Biochemist: What are the two sequences?

Structural biologist: The target is a bacterial CobW/HypB/UreG nucleotide-binding domain-containing protein, possibly just one domain of it: MGMKTKLILVGGFLGAGKTTLLGEAARQLSQTGRKVGLITNDQASELVDTVYLEQTGTEVSEVSGSCFSCNFPGFMEAIDHVNAHKPADIIIAEPVGSCTDLSATILQPLKEKFADKLSVAPLSVLVDPRQLTDILDGRTAGLHPSAAYILRKQLEEADLIVINKTDLLTPLAVEILKKRTAEEWPLASVYAISAKTGEGLAAWLHEAQQRTRAGTHLAEVDYDTYAEGEAVLGWLNATIELQSQGADWDTLGRNLLNSLRSRFDSLNAAIGHVKLLIATDKGYVIGNITGAKDSLDIRESAGTGRKAQLTLNARVQMEPDLLEGIVKEEIAKAQADKITATIAVLKCLKPGRSNPTYRYGTIVG

The starting design is a 74-residue minibinder: MKLYLYFPDDENVVSMDEIEEILEDEGIEYERDDDENRIEIDDDYKEKIIDIMVKLMSENKGKPGYFPEVEEVD

Computed backbone of the complex, before any changes:
């Protein structure tokens, strides 16, 4: 008797907090004795999300080079890898934050072709409440209109819309936002959570595990507009080796994020997100910013030390060559503090047009 | 507890007069404070007020923030 692995796909745009959600969900599920696997996805390797989630002790597999939809065999290989020794009870997968059309390109093929291996959970789409409010108000969430189009399509296809960051809202604001969201997308069930504090996660996880109907509708997606929205942001991933006689890694991370923010703001370059993680043998610090005012968030601590590895991801509205140059310049400033920074890997690109392996026009099941 | 609706001097926000008509049509008791440009409603009507807000905002998508600011007051 084989119990099938439950696959929970968590979509959502850049800055929604998917990585924090995956980490906290894995923690809560593991405390109940469930075996959990995590799958990350990005346009390139060297993803902060992967490095961060590996710190949690949970099995993590990364799919890079394209969204799950465009590399469906790679996605299935990652599932097999997570299940290699002992099948997971639950796999939580995070697609690229700029990808949509997941119901048509991932959920339907999984339901049709892999029902013997996987039980597919309702599609969850995580959303930042400020971005959600802007979209509901008819604005662009501070994004290029084509990027905002992607965010709207992610919400349109969701089975579950999960409003994150409720720790930043009053209870009245949460209640209003939930009702506005349910009115706008009546085919979705609406949840409100804080991935940071864990509040509300239990109700969402219960629904994701128990609800048998998944991928119940499709969004109408114009792939020309979708391609434009993906191409708006320059995409940089880097791994840097750090050496010093005794550096404060937490301060380095904070200064780097603040300097990058300042550079991008001075150029009026819209920020999708910037993340970094500095790891040592004893701990790590993780930091991120978005385009929102006061968005700098630093958690944990890497302390002081002589060696560290920096992983940096930037998603910024600018040409890749300029983005790469700015990041290299800001990393090089560490030499003023007697920190040797060696770029081990750097990839910088604009995402290409989505070319999914499957794209269903109808609902399976 | 009370809900306070604050009406700024902003032509893109629904007027106090229009809100009063809606409240009266719905049978919702309220107090109007012209000095503070606000309408005060018993918290017992909270769900109805939120339903009115959502409907008005849905009907006026070209006017972000059309429904006035709402505060719960002890």
């Amino acid at each position: 008797m084989g119990m099938k692995t439950k696959l929970i796909l968590v979509g959502g745009f850049l800055g929604a907090g998917k990585t924090t959600l995956l980490g906290e969900a894995a923690r809560q599920l593991s405390q109940t004795g469930r075996k959990v696997g995590l799958i990350t996805n990005d346009q390139a390797s060297e993803l902060v999300d992967t490095v961060y989630l590996e710190q949690t002790g949970t099995e993590v597999s990364e799919v890079s080079g394209s969204c799950f939809s465009c590399n469906f065999p790679g996605f299935m290989e990652a599932i097999d890898h997570v299940n290699a020794h002992k099948p997971a009870d639950i796999i939580i997968a995070e697609p690229v934050g700029s990808c949509t059309d997941l119901s048509a390109t991932i959920l339907q093929p999984l339901k049709e072709k892999f029902a013997d291996k996987l039980s597919v959970a309702p599609l969850s789409v995580l959303v930042d409440p400020r971005q959600l409010t802007d979209i509901l108000d008819g604005r662009t969430a501070g994004l290029h209109p084509s990027a905002a189009y992607i965010l709207r399509k992610q919400l349109e296809e969701a089975d579950l819309i999960v409003i994150n960051k409720t720790d930043l809202l009053t209870p009245l604001a949460v209640e209003i936002l939930k009702k506005r969201t349910a009115e706008e997308w009546p085919l979705a069930s609406v949840y409100a959570i804080s991935a940071k504090t864990g509040e509300g996660l239990a109700a969402w996880l219960h629904e994701a595990q128990q609800r048998t109907r998944a991928g119940t509708h499709l969004a109408e997606v114009d792939y020309d507009t979708y391609a434009e929205g993906e191409a708006v942001l320059g995409w940089l991933n880097a791994t840097i080796e750090l050496q010093s006689q005794g550096a404060d890694w937490d301060t380095l991370g904070r200064n780097l994020l603040n300097s990058l923010r300042s550079r991008f703001d001075s150029l009026n370059a819209a920020i999708g997100h910037v993340k970094l993680l500095i790891a040592t043998d004893k701990g790590y610090v993780i930091g991120n910013i978005t385009g929102a005012k006061d968005s700098l968030d630093i958690r944990e601590s890497a302390g002081t030390g002589r060696k560290a590895q920096l992983t940096l991801n930037a998603r910024v509205q600018m040409e890749p060559d300029l983005l790469e140059g700015i990041v290299k310049e800001e990393i090089a400033k560490a030499q003023a503090d007697k920190i040797t920074a060696t770029i081990a890997v750097l990839k910088c690109l604009k995402p290409g047009r989505s070319n999914p392996t499957y794209r269903y026009g109808t609902i399976v099941g | 507890m009370k809900l306070y609706l604050y009406f700024p001097d902003d032509e893109n926000v629904v007027s106090m007069d229009e809100i009063e008509e809606i409240l009266e049509d719905e049978g919702i008791e309220y107090e109007r404070d012209d000095d503070e440009n606000r309408i005060e409603i018993d918290d017992d009507y909270k769900e109805k007020i939120i339903d009115i807000m959502v409907k008005l905002m849905s009907e006026n998508k070209g006017k972000p923030g059309y429904f006035p600011e709402v505060e719960e007051v002890d």

Nothing here is measured in a lab: the structures and the effect of each change are all computer predictions.

Biochemist: Where does the binder sit?

Structural biologist: Mainly against a target helix carrying hydrophobic Leu172 and Ile176 and charged Glu175, Lys179, Arg180, Glu183 and Glu184, with Asp137 nearby. The binder's second helix supplies most contacts, helped by the following loop and the fourth strand.

Biochemist: Take I50F, in that second helix. What happens?

Structural biologist: It is predicted to weaken binding greatly. The binder's Ile50 packs against the target's Ile176 and Lys179, whereas the variant has no reliable placement on the target. The rigid ring may be too bulky for that space.

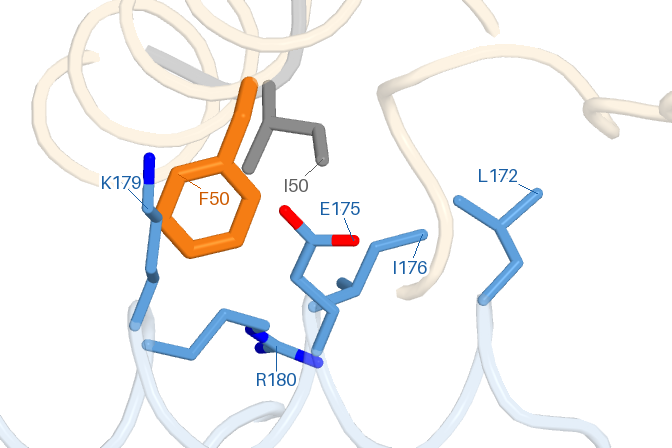
I50F, overlaid on the earlier design's pose near target Leu172, Glu175, Ile176, Lys179 and Arg180, with the old side chain gray, the new one orange and target residues blue. Dashes in these pictures mark polar contacts in a single prediction; the text follows the consensus of the predictions, so the two can differ.

Biochemist: And K46L, a turn earlier?

Structural biologist: Predicted binding is reduced. The binder's Lys46 forms a salt bridge with the target's Glu175, which leucine cannot do. Losing that pairing may be the cause, though the variant's pose is too uncertain to tell.

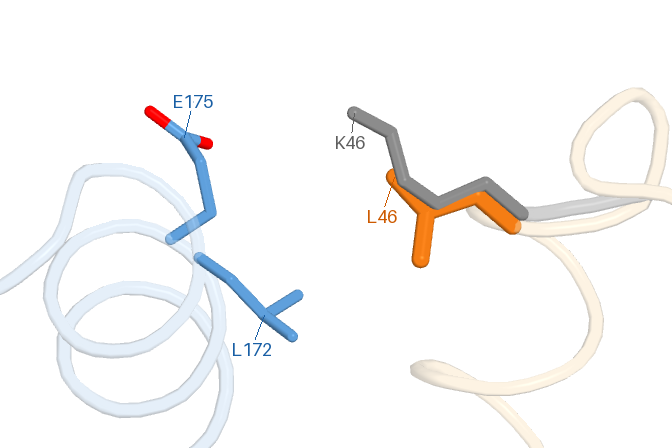
K46L beside target Leu172 and Glu175.

Biochemist: What about I50D?

Structural biologist: It is a much poorer predicted binder, with no dependable pose. Aspartate puts a charge where isoleucine lay against the target's Ile176 and Lys179, and burying a carboxylate there is probably costly.

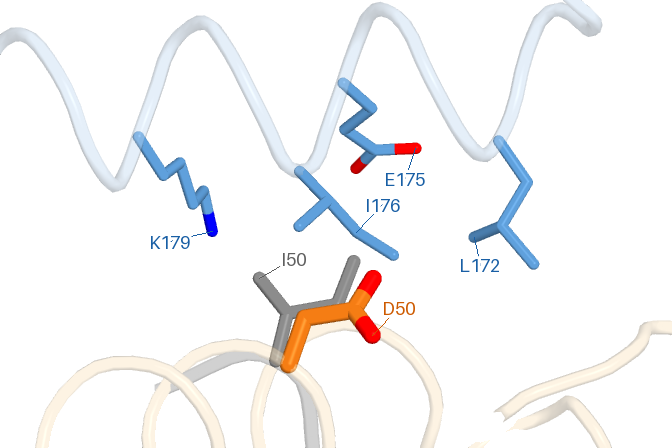
I50D, overlaid on the earlier design's pose near target Leu172, Glu175, Ile176 and Lys179.

Biochemist: How does E72F, in the fourth strand, fare?

Structural biologist: Predicted binding is essentially unchanged. Glutamate and phenylalanine both rest on the target's Leu172. Elsewhere, binder Lys61 and Gly62 gain contacts with target Gly138 and Asp137, while binder Glu47 approaches the like-charged Glu175. We keep the starting design.

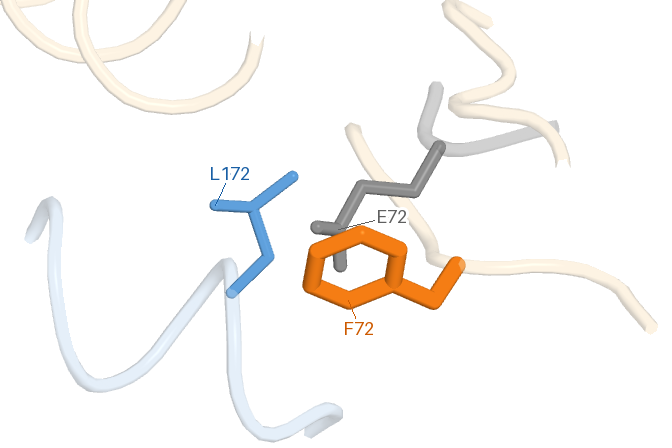
E72F beside target Leu172.

Biochemist: And K46F together with E47R, in the second helix?

Structural biologist: The pair is predicted to weaken binding sharply, and no trustworthy pose emerges. The salt bridge from binder Lys46 to target Glu175 is again removed. Glu47 only grazes the target's Lys179, but an arginine there might repel it. The two effects cannot be separated.

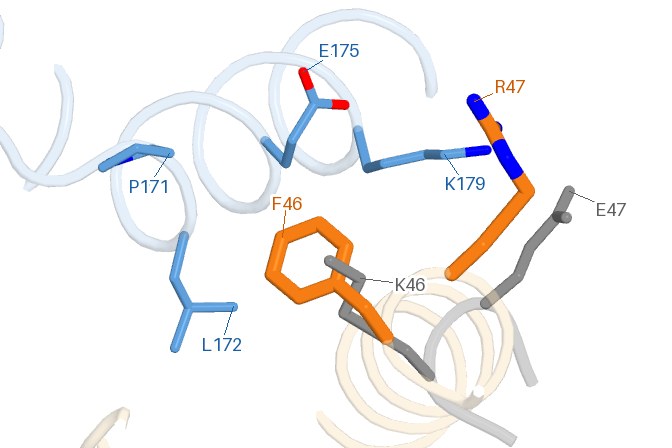
K46F and E47R near target Pro171, Leu172, Glu175 and Lys179.

Biochemist: What does D51M do, in the same helix?

Structural biologist: Predicted binding is greatly reduced. The binder's Asp51 forms a salt bridge with the target's Lys179. Methionine has no charge to offer, and the variant cannot be placed with confidence.

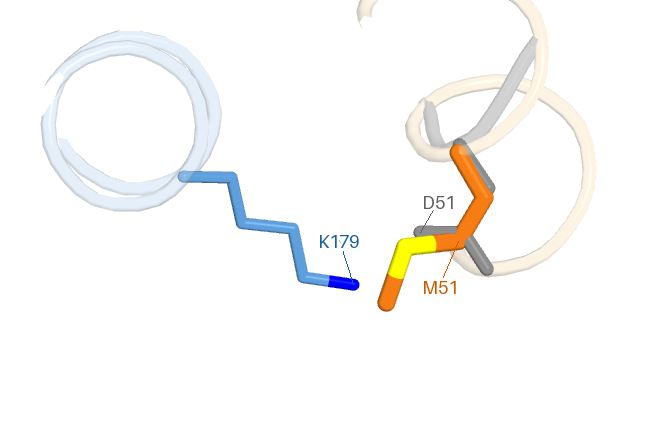
D51M, overlaid on the earlier design's pose beside target Lys179.

Biochemist: And D51L?

Structural biologist: This too is a far poorer predicted binder, with an uncertain pose. Leucine is closer to aspartate in shape, so the two results suggest that the target's Lys179 needs a negative partner more than a hydrophobic neighbour.

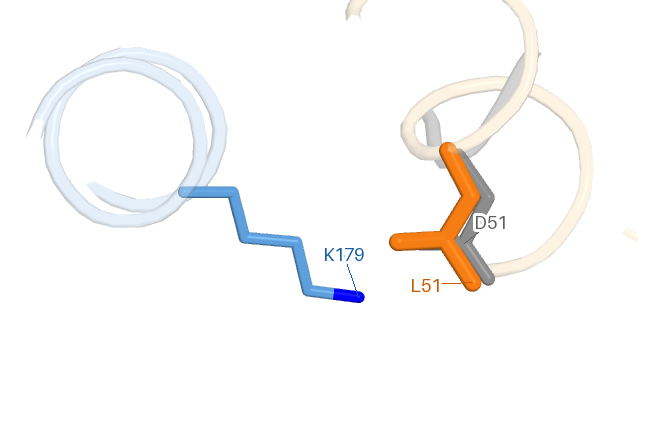
D51L, overlaid on the earlier design's pose beside target Lys179.

Biochemist: What about S58N, further along the helix?

Structural biologist: It is predicted to strengthen binding. Serine scarcely reaches the target's Glu183, while the longer asparagine hydrogen-bonds to it, a plausible source of the gain. Binder Gly62 also makes a backbone hydrogen bond with target Asp137, and binder Val70 meets Ile176, although Glu72 leaves Leu172. This variant becomes the working design.

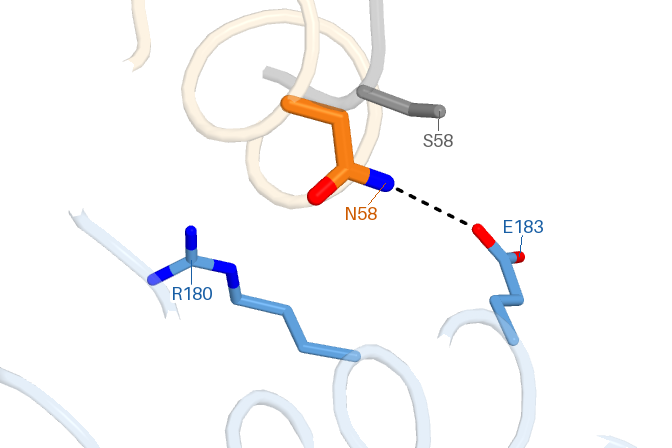
S58N beside target Arg180 and Glu183.

Biochemist: On that background, what does I50V do?

Structural biologist: Predicted binding stays about the same. Isoleucine now touches the target's Leu172, Glu175 and Ile176, and valine touches Glu175, Ile176 and Lys179. Given the phenylalanine and aspartate results, the position seems to suit a compact aliphatic side chain. The working design keeps Ile50.

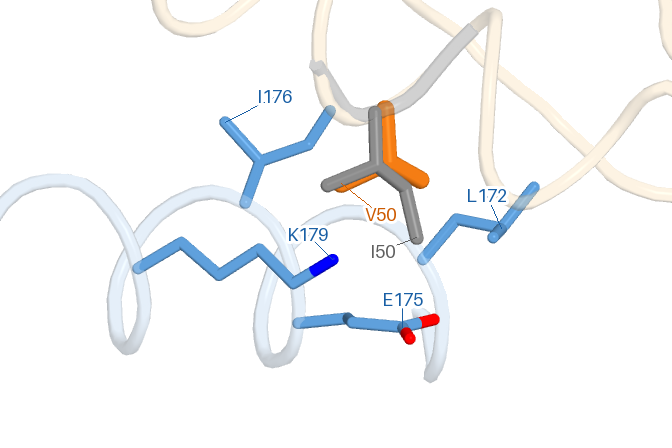
I50V among target Leu172, Glu175, Ile176 and Lys179.

Biochemist: And K61R with F67L, both in the loop after the helix?

Structural biologist: That variant is a poorer predicted binder. Arg61 keeps lysine's salt bridge to the target's Glu184, packs against Leu136, Asp137 and Gly138, and hydrogen-bonds to the Leu136 backbone. However, it sits near the target's positive Arg180, and binder Asn58 loses its bond to Glu183. Leu67 also gives up phenylalanine's faint contact with Asp137. Those costs may outweigh the new contacts, but neither change can be blamed alone.

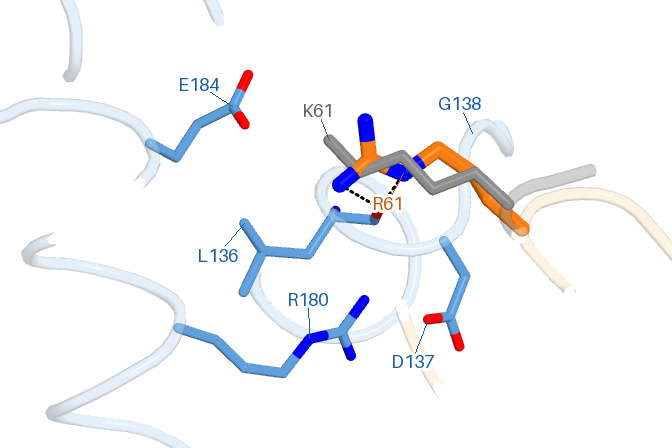
K61R near target Leu136, Asp137, Gly138, Arg180 and Glu184.

Biochemist: How about L3I, in the first strand?

Structural biologist: Predicted binding is improved. Leucine only brushes the target's Leu172, whereas isoleucine packs against it. Moving the side-chain branch appears to give a closer hydrophobic fit without adding bulk. L3I joins S58N in the working design.

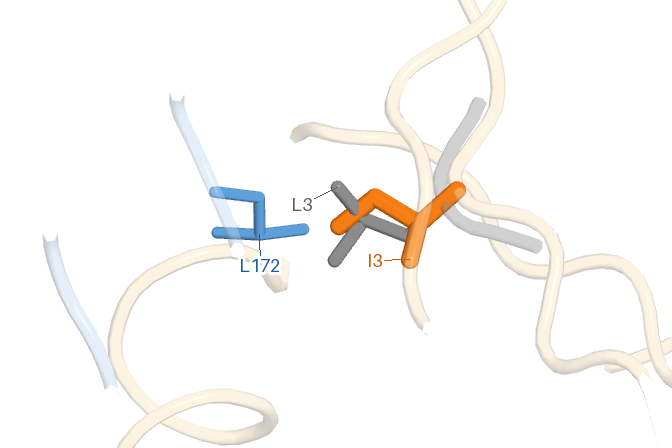
L3I beside target Leu172.

Biochemist: What about V13A, in an early loop, with M57Q in the second helix?

Structural biologist: Together they are predicted to weaken binding. Binder position 13 makes no lasting target contact either way. Met57 lies against the target's Ile176 and Arg180, and the more polar glutamine keeps only Arg180. Binder Asn58 and Lys61 lose their bonds to Glu183 and Glu184, though Lys61 gains one to the Leu136 backbone. The lost packing is a likely cause, but V13A could affect the binder's fold.

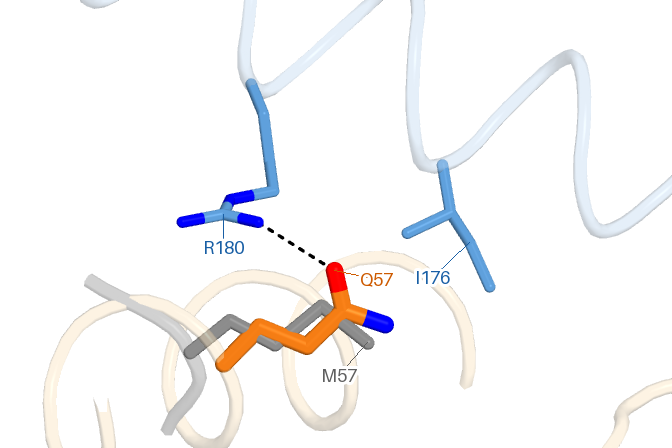
M57Q beside target Ile176 and Arg180.

Biochemist: And the two loop changes D43S and F67N?

Structural biologist: They give a better predicted binder. Position 43 has no stable target contact before or after. Where Phe67 barely met the target's Asp137, asparagine hydrogen-bonds to it. Binder Lys61 also settles against target Leu136 and Gly138, and binder Tyr66 against Arg139. An amide suits a carboxylate, but D43S may contribute indirectly. Both enter the working design.

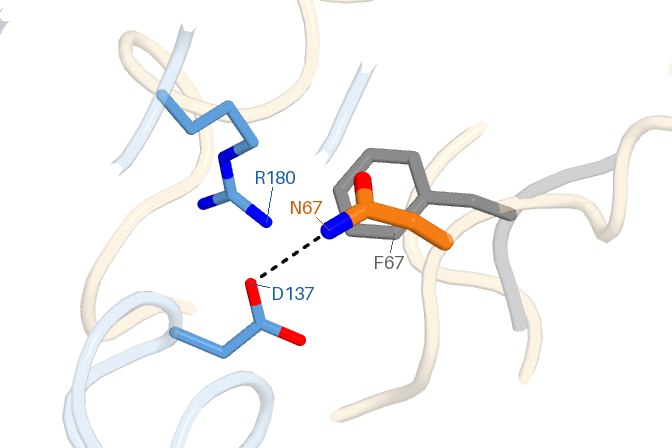
F67N beside target Asp137 and Arg180.

Biochemist: What happens with M57W and V70R, in the second helix and fourth strand?

Structural biologist: Predicted binding is much reduced. Tryptophan keeps methionine's packing on the target's Ile176 and Arg180, adds Thr133, Leu136, Asp137 and Leu177, and hydrogen-bonds to Asp137. But Arg70 loses valine's packing on target Leu172 and Ile176 and its backbone hydrogen bond to Thr170. The pose shifts, and although binder Ile50 gains Glu175, Lys61 loses Leu136, Gly138 and Glu184. Bulk at 57, charge at 70 or both may displace the binder.

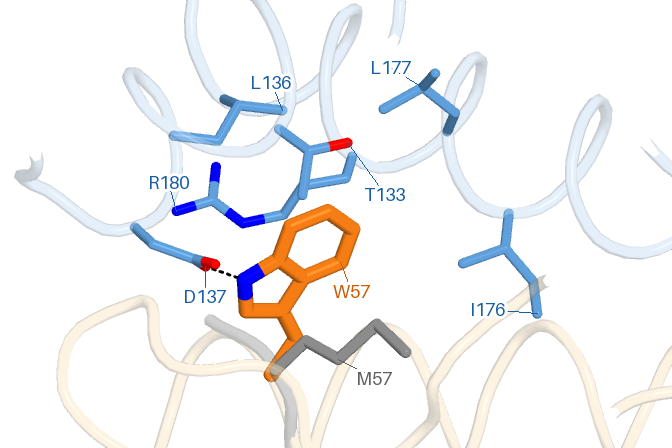
M57W among target Thr133, Leu136, Asp137, Ile176, Leu177 and Arg180.

Biochemist: Which design comes out best overall?

Structural biologist: The one carrying L3I, D43S, S58N and F67N, a far better predicted binder than the start, with a confidently modelled interface: MKIYLYFPDDENVVSMDEIEEILEDEGIEYERDDDENRIEIDSDYKEKIIDIMVKLMNENKGKPGYNPEVEEVD

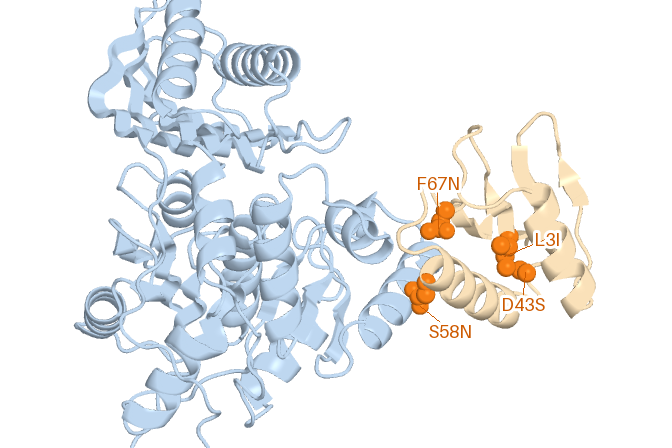
The final complex, with the target pale blue, the binder pale orange and side chains that differ from the start as orange spheres.

Biochemist: So what does this target want from a binder?

Structural biologist: The predictions favor a snug hydrophobic core over the target's Leu172 and Ile176, made by binder Ile3, Ile50, Met53, Val54, Met57 and Val70. Around it, they favor binder Asp51 paired with target Lys179, Lys61 with Glu184, Asn58 with Arg180 and Glu183, and Asn67 with Asp137, though that last change is seen only alongside D43S. Lysine is also preferred at binder position 46, even though it ends up packing on Leu172 rather than pairing with Glu175.

They disfavor an aromatic or acidic residue at binder position 50, and hydrophobic replacements at 46 or 51. Less certainly, because these come from paired changes, they disfavor glutamine or tryptophan at 57 and arginine at 61 or 70. Extra contacts at one position are not enough when the surrounding ones are lost.